# Side-chain substitutions in a minibinder for a GreA/GreB domain protein

The target was the transcription elongation factor GreA/GreB C-terminal domain-containing protein from Alphaproteobacteria.

Target sequence: MKQKEFAVQPLPKIALAASDYPRLEKLARVAAQQGDATGIFLAGEIDRAKIIPDEASEVASVVTLGSWVTYWINWGVPSRTVQLVWPDECSQDPSRVSVLSPLGAALLGLREGDRMPYSVGGCLNLVTVQSVSQSGPNVVPLFRRGTTARPSSPGDDPGPTAA

Starting binder: NPHPRPPGQPGVLIMLRGTRNRVEILVMEEESAMVRRMSKAEAVRRLRQLRRKYGISVESLRELKESIKEAGDDEELAYAIEAAIEEEEQEQQ

Folding the sequences together gives this model.
């Protein structure tokens, strides 16, 4: 019971829908040229990404633009559900996360169970994908019924600060 | 447990990737997270330290290396892992 579990693994290689790739590549490149840290991160991940055909069944399991993602931050944060969107689609909706935000860029291209480290405000966080849905949010969790919207700012969802 | 974790999440996570001529090694525990970007030579030394610290088997490192090679990327990382394996095996002789 007190035995530490460990895992050693590569950072996941993200997968991108072929129809999204041209716009994502340009978005990340422009942001990176402007010195945006998220743009630099995203450009690096896109550069190593697997490009998958839009009609491939695999797309259903991958975080793409428009996907609803349920995720955890670090070890003790309750799961949250957000929709990954283009930067111009956020519309002040707290459930939407821009792909050019730190969290959005980290989620892009991941599958259920994938883990991706990312930085926000100088703090290192780890996001873990719990589930991906292309058709809309699941109405759980049953234990936390307060609202249908999330009040936090998902794009800036910070994890615990390392001491 | 007072700390819920995502299903299947270990208490210690070591993640790695190669980026150009560098290797990134992330070590995450419940109270801390560290990432270091380093040269390939530094990565070999760090991987050996981590292996000894956490009791990671040479077989686990071989499986990781083969997985990276099958994916067709992170060649710098695969070489660093292989070098760490070779140094461990040479010490046994």
């Amino acid at each position: 019971m007190k035995q530490k579990e460990f895992a050693v693994q590569p950072l996941p290689k993200i997968a991108l829908a072929a129809s999204d790739y041209p716009r994502l590549e340009k978005l990340a490149r422009v942001a990176a040229q402007q010195g945006d840290a998220t743009g630099i991160f995203l450009a690096g991940e896109i550069d190593r990404a697997k490009i998958i055909p839009d009609e491939a069944s695999e797309v259903a399991s991958v975080v793409t633009l428009g996907s609803w993602v349920t995720y955890w931050i670090n070890w003790g944060v309750p799961s949250r559900t957000v929709q990954l969107v283009w930067p111009d689609e956020c519309s002040q909706d707290p459930s939407r996360v821009s792909v050019l935000s730190p969290l959005g860029a980290a989620l892009l291209g991941l599958r259920e169970g994938d883990r991706m480290p990312y930085s926000v405000g100088g703090c290192l966080n780890l996001v873990t994908v719990q589930s991906v849905s292309q058709s809309g949010p699941n109405v759980v969790p049953l234990f936390r019924r307060g609202t249908t919207a999330r009040p936090s700012s998902p794009g800036d969802d910070p994890g615990p600060t390392a001491a | 447990n007072p700390h819920p974790r995502p299903p299947g999440q270990p208490g210690v996570l070591i993640m790695l990737r190669g980026t150009r001529n560098r290797v990134e090694i992330l070590v995450m525990e419940e109270e801390s997270a560290m990432v270091r970007r380093m040269s390939k030579a530094e990565a070999v030394r760090r991987l050996r330290q981590l292996r000894r610290k956490y009791g990671i088997s040479v077989e686990s490192l071989r499986e990781l290396k083969e997985s990276i090679k099958e994916a067709g990327d992170d060649e710098e990382l695969a070489y660093a892992i292989e070098a760490a394996i070779e140094e461990e095996e040479q010490e046994q002789q």

All structures and binding outcomes here were predicted by computer, and none was measured.

## 1. P10D and E30K

P10D with E30K made for a far worse predicted binder than the starting design, which remained the incumbent. Both positions lay in binder loops. P10 had rested against target F6 and A7 and made a backbone hydrogen bond to target W75, which E30 also touched. The variant could not be placed reliably on the target, and the loss of the proline ring could not be separated from the charge changes.

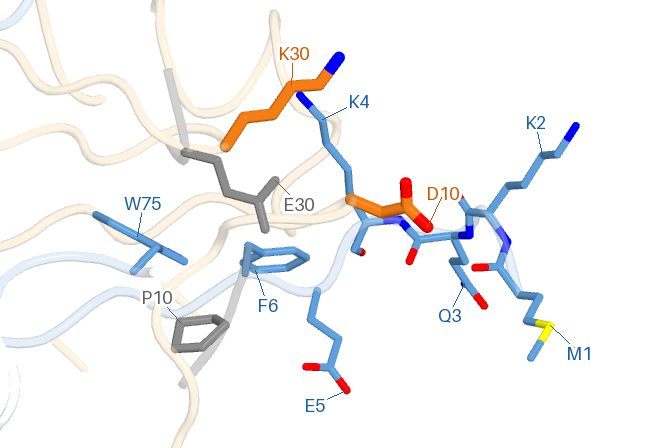
P10D and E30K laid onto the incumbent's pose near target E5, F6 and W75, with old side chains gray, new ones orange and target residues blue. Only one of the repeated predictions is pictured each time, with dashes for its possible hydrogen bonds; the description keeps to bonds found in a majority of the models.

## 2. M28R and L64Q

M28R and L64Q left the modelled hold on the target much looser. M28, in the binder's second strand, had lain against target W75 and L126, while L64, in its second helix, met target V8, Q9 and P10. No dependable complex emerged. Putting charged or polar groups into these largely nonpolar contacts was a plausible cause, though either mutation might have dominated.

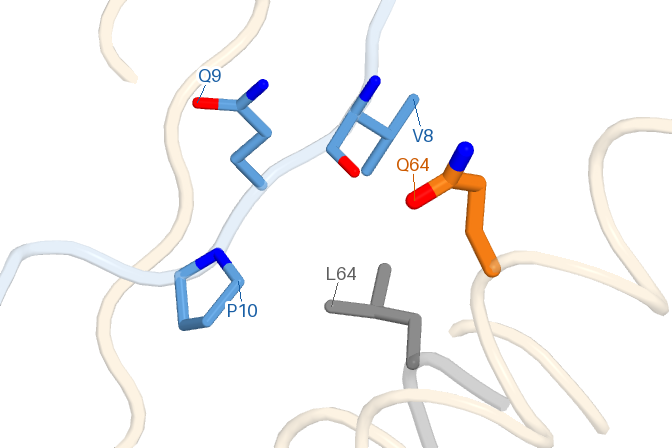
L64Q beside target V8, Q9 and P10.

## 3. Q9R and E30V

The pair Q9R and E30V was predicted to destabilize binding severely. Both original loop residues had leaned on target W75, and the variant's position was uncertain. Together the mutations made the binder more positive and reshaped its surface around that indole ring, and either effect could have mattered.

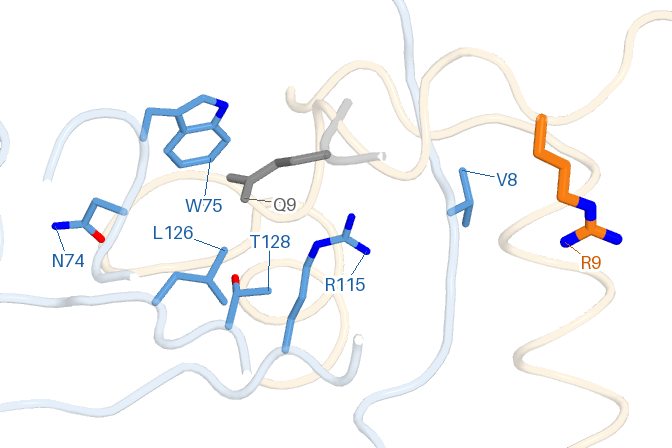
Q9R superimposed on the incumbent's pose, with target N74, W75 and R115.

## 4. I14F and L64S

Combining I14F with L64S gave a much poorer binder in the prediction. I14, in the binder's first strand, had paired its backbone with target A7 and Q9 and shared target V8 with binder L64. No convincing bound arrangement was found. Enlarging one aliphatic side chain while making the other small and polar may have spoiled their joint fit around the valine.

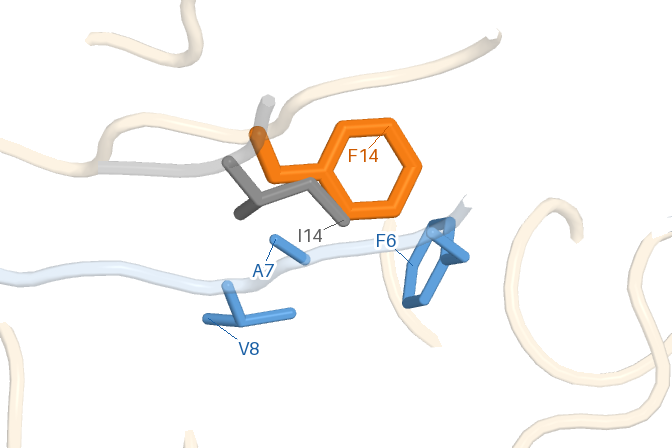
I14F next to target F6, A7 and V8.

## 5. E31W

E31W greatly loosened the binder's predicted grip. This loop glutamate had made no lasting contact with the target, and the tryptophan variant had no trustworthy placement, so the contacts did not explain the loss.

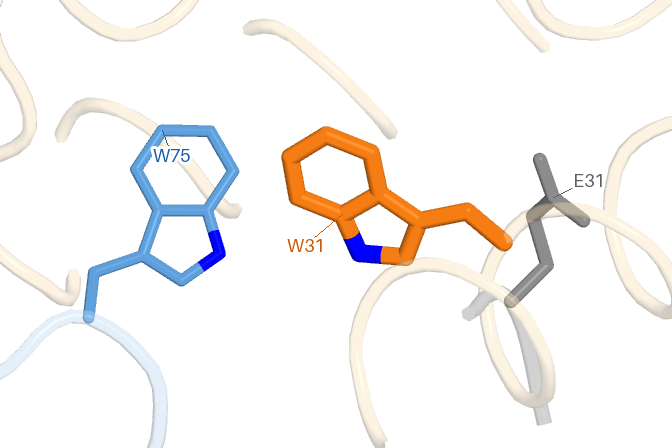
E31W shown with target W75.

## 6. H3L and G18I

H3L with G18I was computed to stabilize binding strongly. This design became the incumbent, and both mutations were carried forward. Binder position 3, in a loop, had no persistent target contact before or after. In the first strand, G18 had likewise had none, whereas I18 just grazed target P10. Elsewhere, binder S67 settled against that proline, and binder D74 lost its salt bridge to target R48.

Isoleucine favors strand geometry more than glycine does and might have steadied the binding strand. However, neither mutation was tested alone, and the modest contact changes did not account for so large a gain.

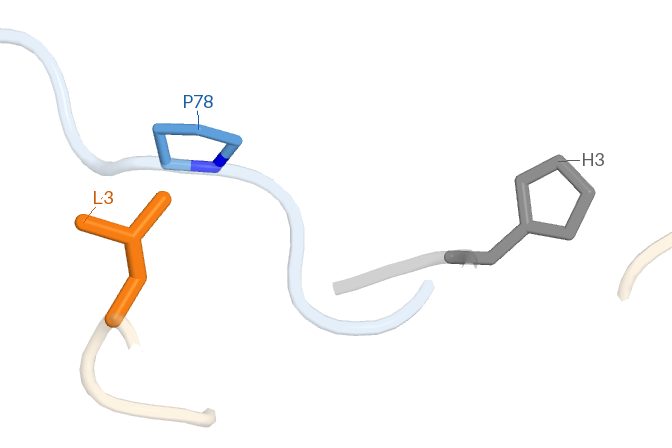
H3L near target P78, with the previous binder laid onto the new pose.

## 7. E30F

Against the new incumbent, E30F made for a far weaker predicted binder. The loop glutamate had lain alongside target W75. Although phenylalanine can stack with tryptophan, no reliable complex supported such a pairing. The site may have needed glutamate's charge or flexibility.

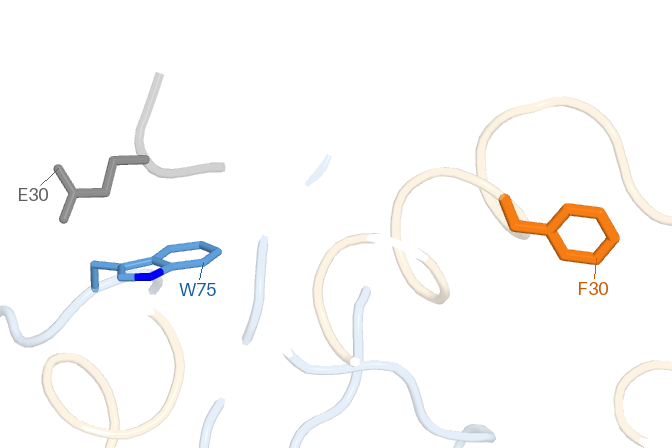
E30F overlaid on the incumbent's pose beside target W75.

## 8. I14W

I14W left the computed hold much slacker. Tryptophan kept the first strand's backbone hydrogen bonds to target A7 and Q9, still met V8 and also reached F6. Binder V35 and L50 gained contacts with target L124 and F6, respectively, but binder L13 lost target L126 and binder L64 lost target Q9. The bulky ring seemed to have shifted the surrounding packing, at a cost that the added contacts did not repay.

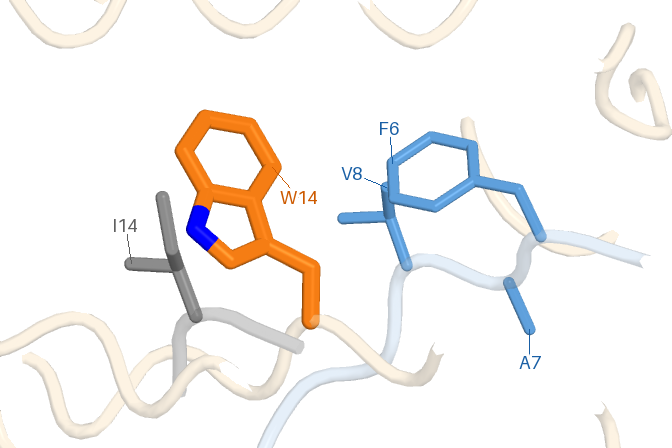
I14W alongside target F6, A7 and V8.

## 9. L16F and Y54M

The predicted effect of L16F with Y54M was sharply destabilizing. Binder L16 had continued the strand pairing through backbone hydrogen bonds to target Q9 and L11, while Y54, in the first helix, only brushed target F6. The variant's binding mode was unresolved. A rigid ring at position 16 could have disturbed the pairing, but removing the tyrosine could also have contributed.

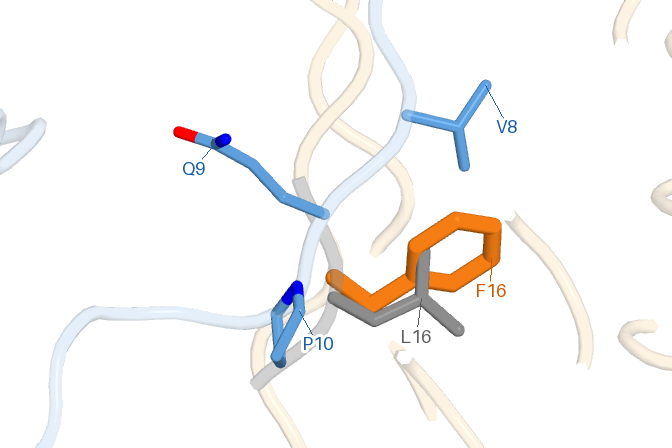
L16F near target V8, Q9 and P10.

## 10. E30Y

E30Y yielded a far worse binder in the modelling. The variant could not be positioned with confidence, leaving the fate of the loop's contact with target W75 unknown. Tyrosine fared poorly just as phenylalanine had, suggesting that a hydroxyl group did not make an aromatic ring an adequate substitute for glutamate.

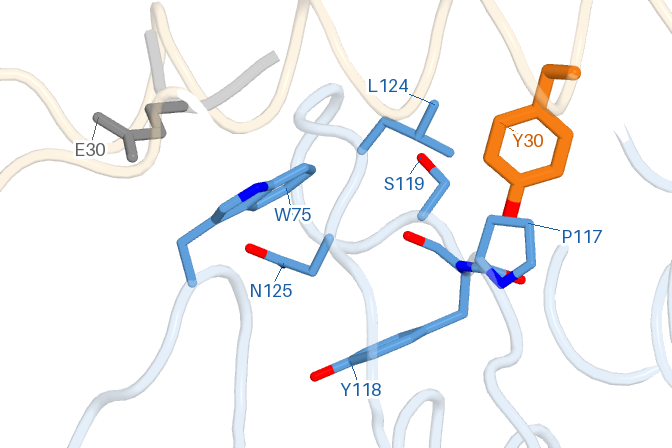
E30Y laid onto the incumbent's pose, with target W75, P117 and L124.

## 11. L13M and L16N

L13M and L16N together greatly weakened the expected hold. Both lay in the first strand, where L13 had fitted against target A7, Q9 and L126, and L16 had bonded to the target backbone. No credible complex resulted. Methionine's extra flexibility or asparagine's low preference for strands might have undermined this segment.

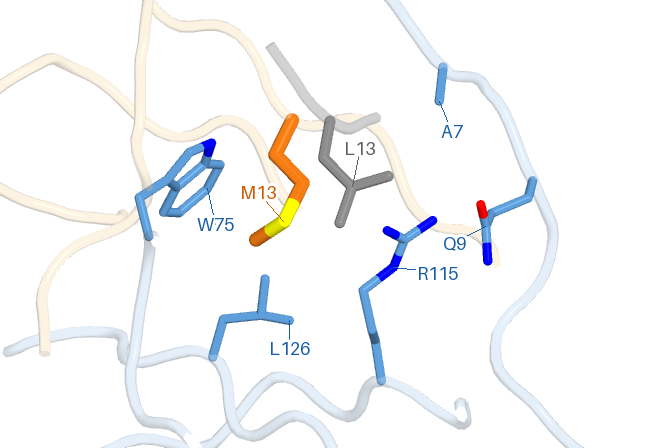
L13M superimposed on the incumbent's pose among target A7, Q9 and L126.

## 12. P10A

P10A was strongly destabilizing for predicted binding. Alanine only skimmed target E5 and W75, giving up the proline's packing against target F6 and A7 and its backbone hydrogen bond to W75. This single mutation suggested that the proline ring both supplied a contact surface and held the binder's loop in a suitable shape.

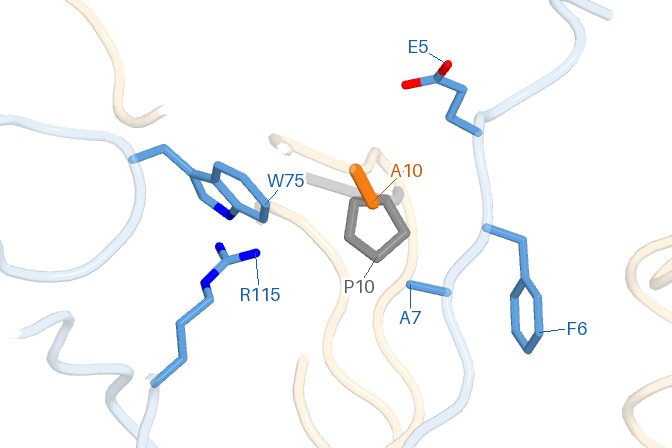
P10A with target E5, F6, A7 and W75.

## 13. L16V and R17K

L16V with R17K made for a much weaker predicted binder. Next to the backbone pairing at L16, binder R17 had contacted target L11 and formed a salt bridge with E45 on a target helix. The variant had no well-defined placement. Hydrophobicity and charge were conserved, so leucine's shape or arginine's reach and hydrogen-bonding geometry may have mattered.

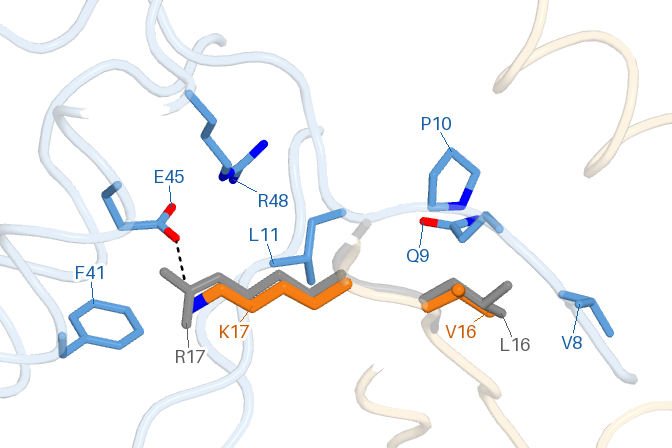
L16V and R17K near target Q9, L11, E45 and R48.

## 14. Q9S and P10V

Q9S and P10V left the modelled grip looser than the incumbent's. Binder Q9 had hydrogen-bonded to the backbone of target N74 and rested on W75, whereas serine scarcely reached target E5. Valine, like alanine before it, traded the proline's contacts for glancing ones with target E5 and W75. The setback was milder than with P10A, for reasons the contacts did not reveal.

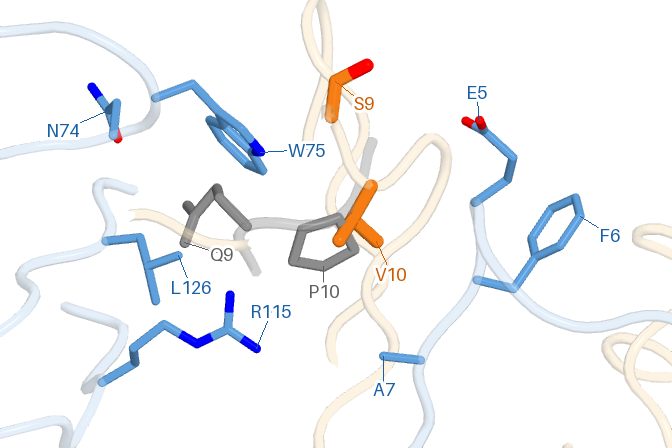
Q9S and P10V with target E5, F6, N74 and W75.

## 15. A33T

A33T was predicted to destabilize the complex heavily. This residue in the binder's third strand touched target L124 both as alanine and as threonine. The contacts therefore offered no explanation, although a larger, partly polar side chain might have suited the neighboring leucine less well.

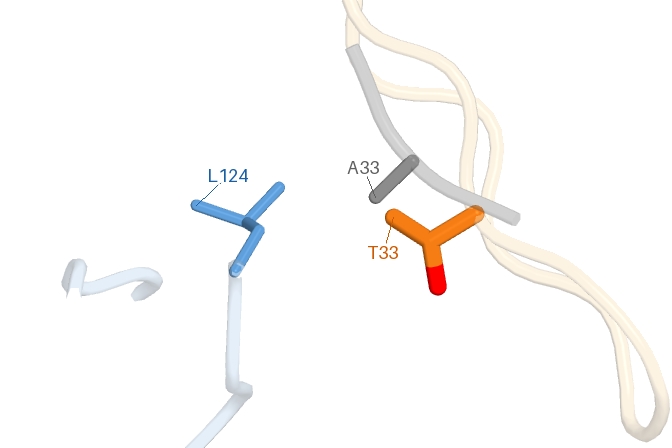
A33T beside target L124.

## 16. L13Q and I14A

L13Q with I14A produced a far poorer computed binder, whose position on the target was uncertain. In the first strand, glutamine put a polar amide where leucine had met target A7, Q9 and L126, and alanine removed most of the side chain that had covered target V8. Lost hydrophobic packing was a likely cause, with each mutation's share unknown.

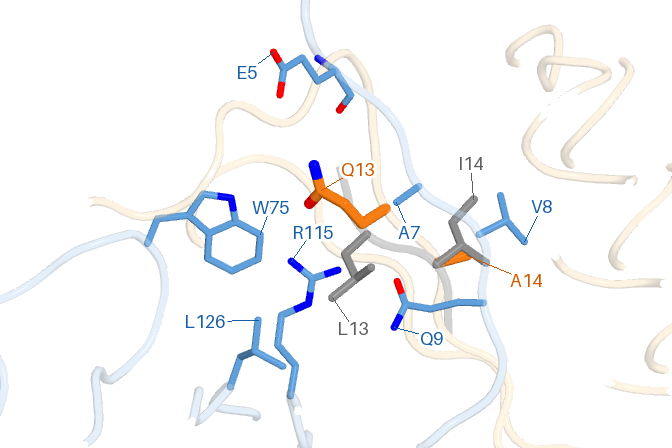
L13Q and I14A overlaid on the incumbent's pose near target A7, V8, Q9 and L126.

## 17. L26Y

L26Y made the predicted hold much tighter, and this design became the incumbent. In the second strand, tyrosine retained leucine's contacts with target P117 and L124 and extended to target L11. Binder P6 and V35 gained packing against target T128 and L124, respectively, and binder R17 gained a hydrogen bond to the backbone of target F41. The broader ring probably covered this nonpolar patch more fully without displacing its neighbors.

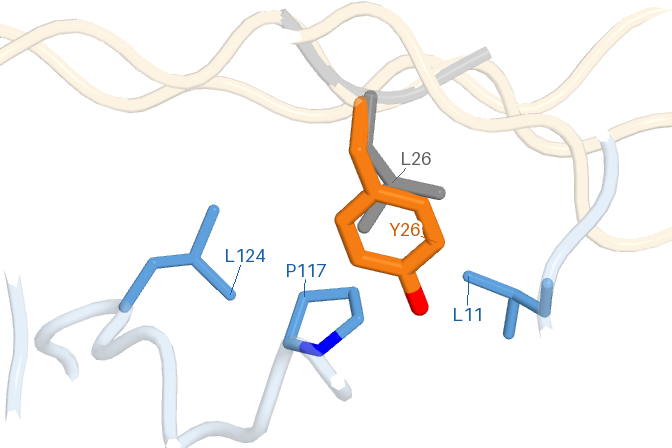
L26Y among target L11, P117 and L124.

## What the predictions favored

The best design overall was design 17, which carried H3L, G18I and L26Y and was predicted to bind far better than the start.

Final binder: NPLPRPPGQPGVLIMLRITRNRVEIYVMEEESAMVRRMSKAEAVRRLRQLRRKYGISVESLRELKESIKEAGDDEELAYAIEAAIEEEEQEQQ

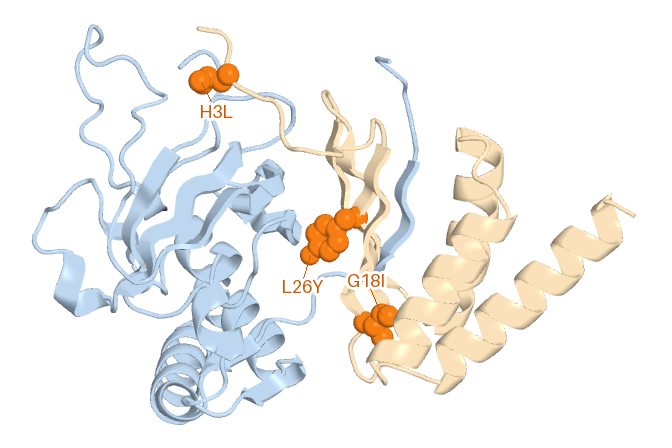
The final complex, with the target pale blue, the binder pale orange and side chains that differ from the start as orange spheres.

The predictions favored a binder whose residues 11 to 16 paired backbone to backbone with the target between E5 and L11. Aliphatic side chains surrounded this pairing, with binder L13 against target L126, and binder I14 and L64 against target V8. The best design also kept L16 and the salt bridge from R17 to target E45. L3 and I18 were favored as a pair.

Around target L124, the preferred binder residues were tyrosine at position 26 and the small alanine at 33. Around target W75, they were the rigid proline at 10 and the flexible, acidic glutamate at 30, accompanied by Q9 and M28, which were changed only in double mutants.

The predictions argued against aromatic rings at binder positions 14 and 30, tryptophan at 31, threonine at 33 and every tested replacement of proline 10. Double mutants that put polar groups into the hydrophobic contacts also fared badly. Added bulk was favored at position 26, where existing contacts survived, and disfavored at 14, where neighboring ones were lost.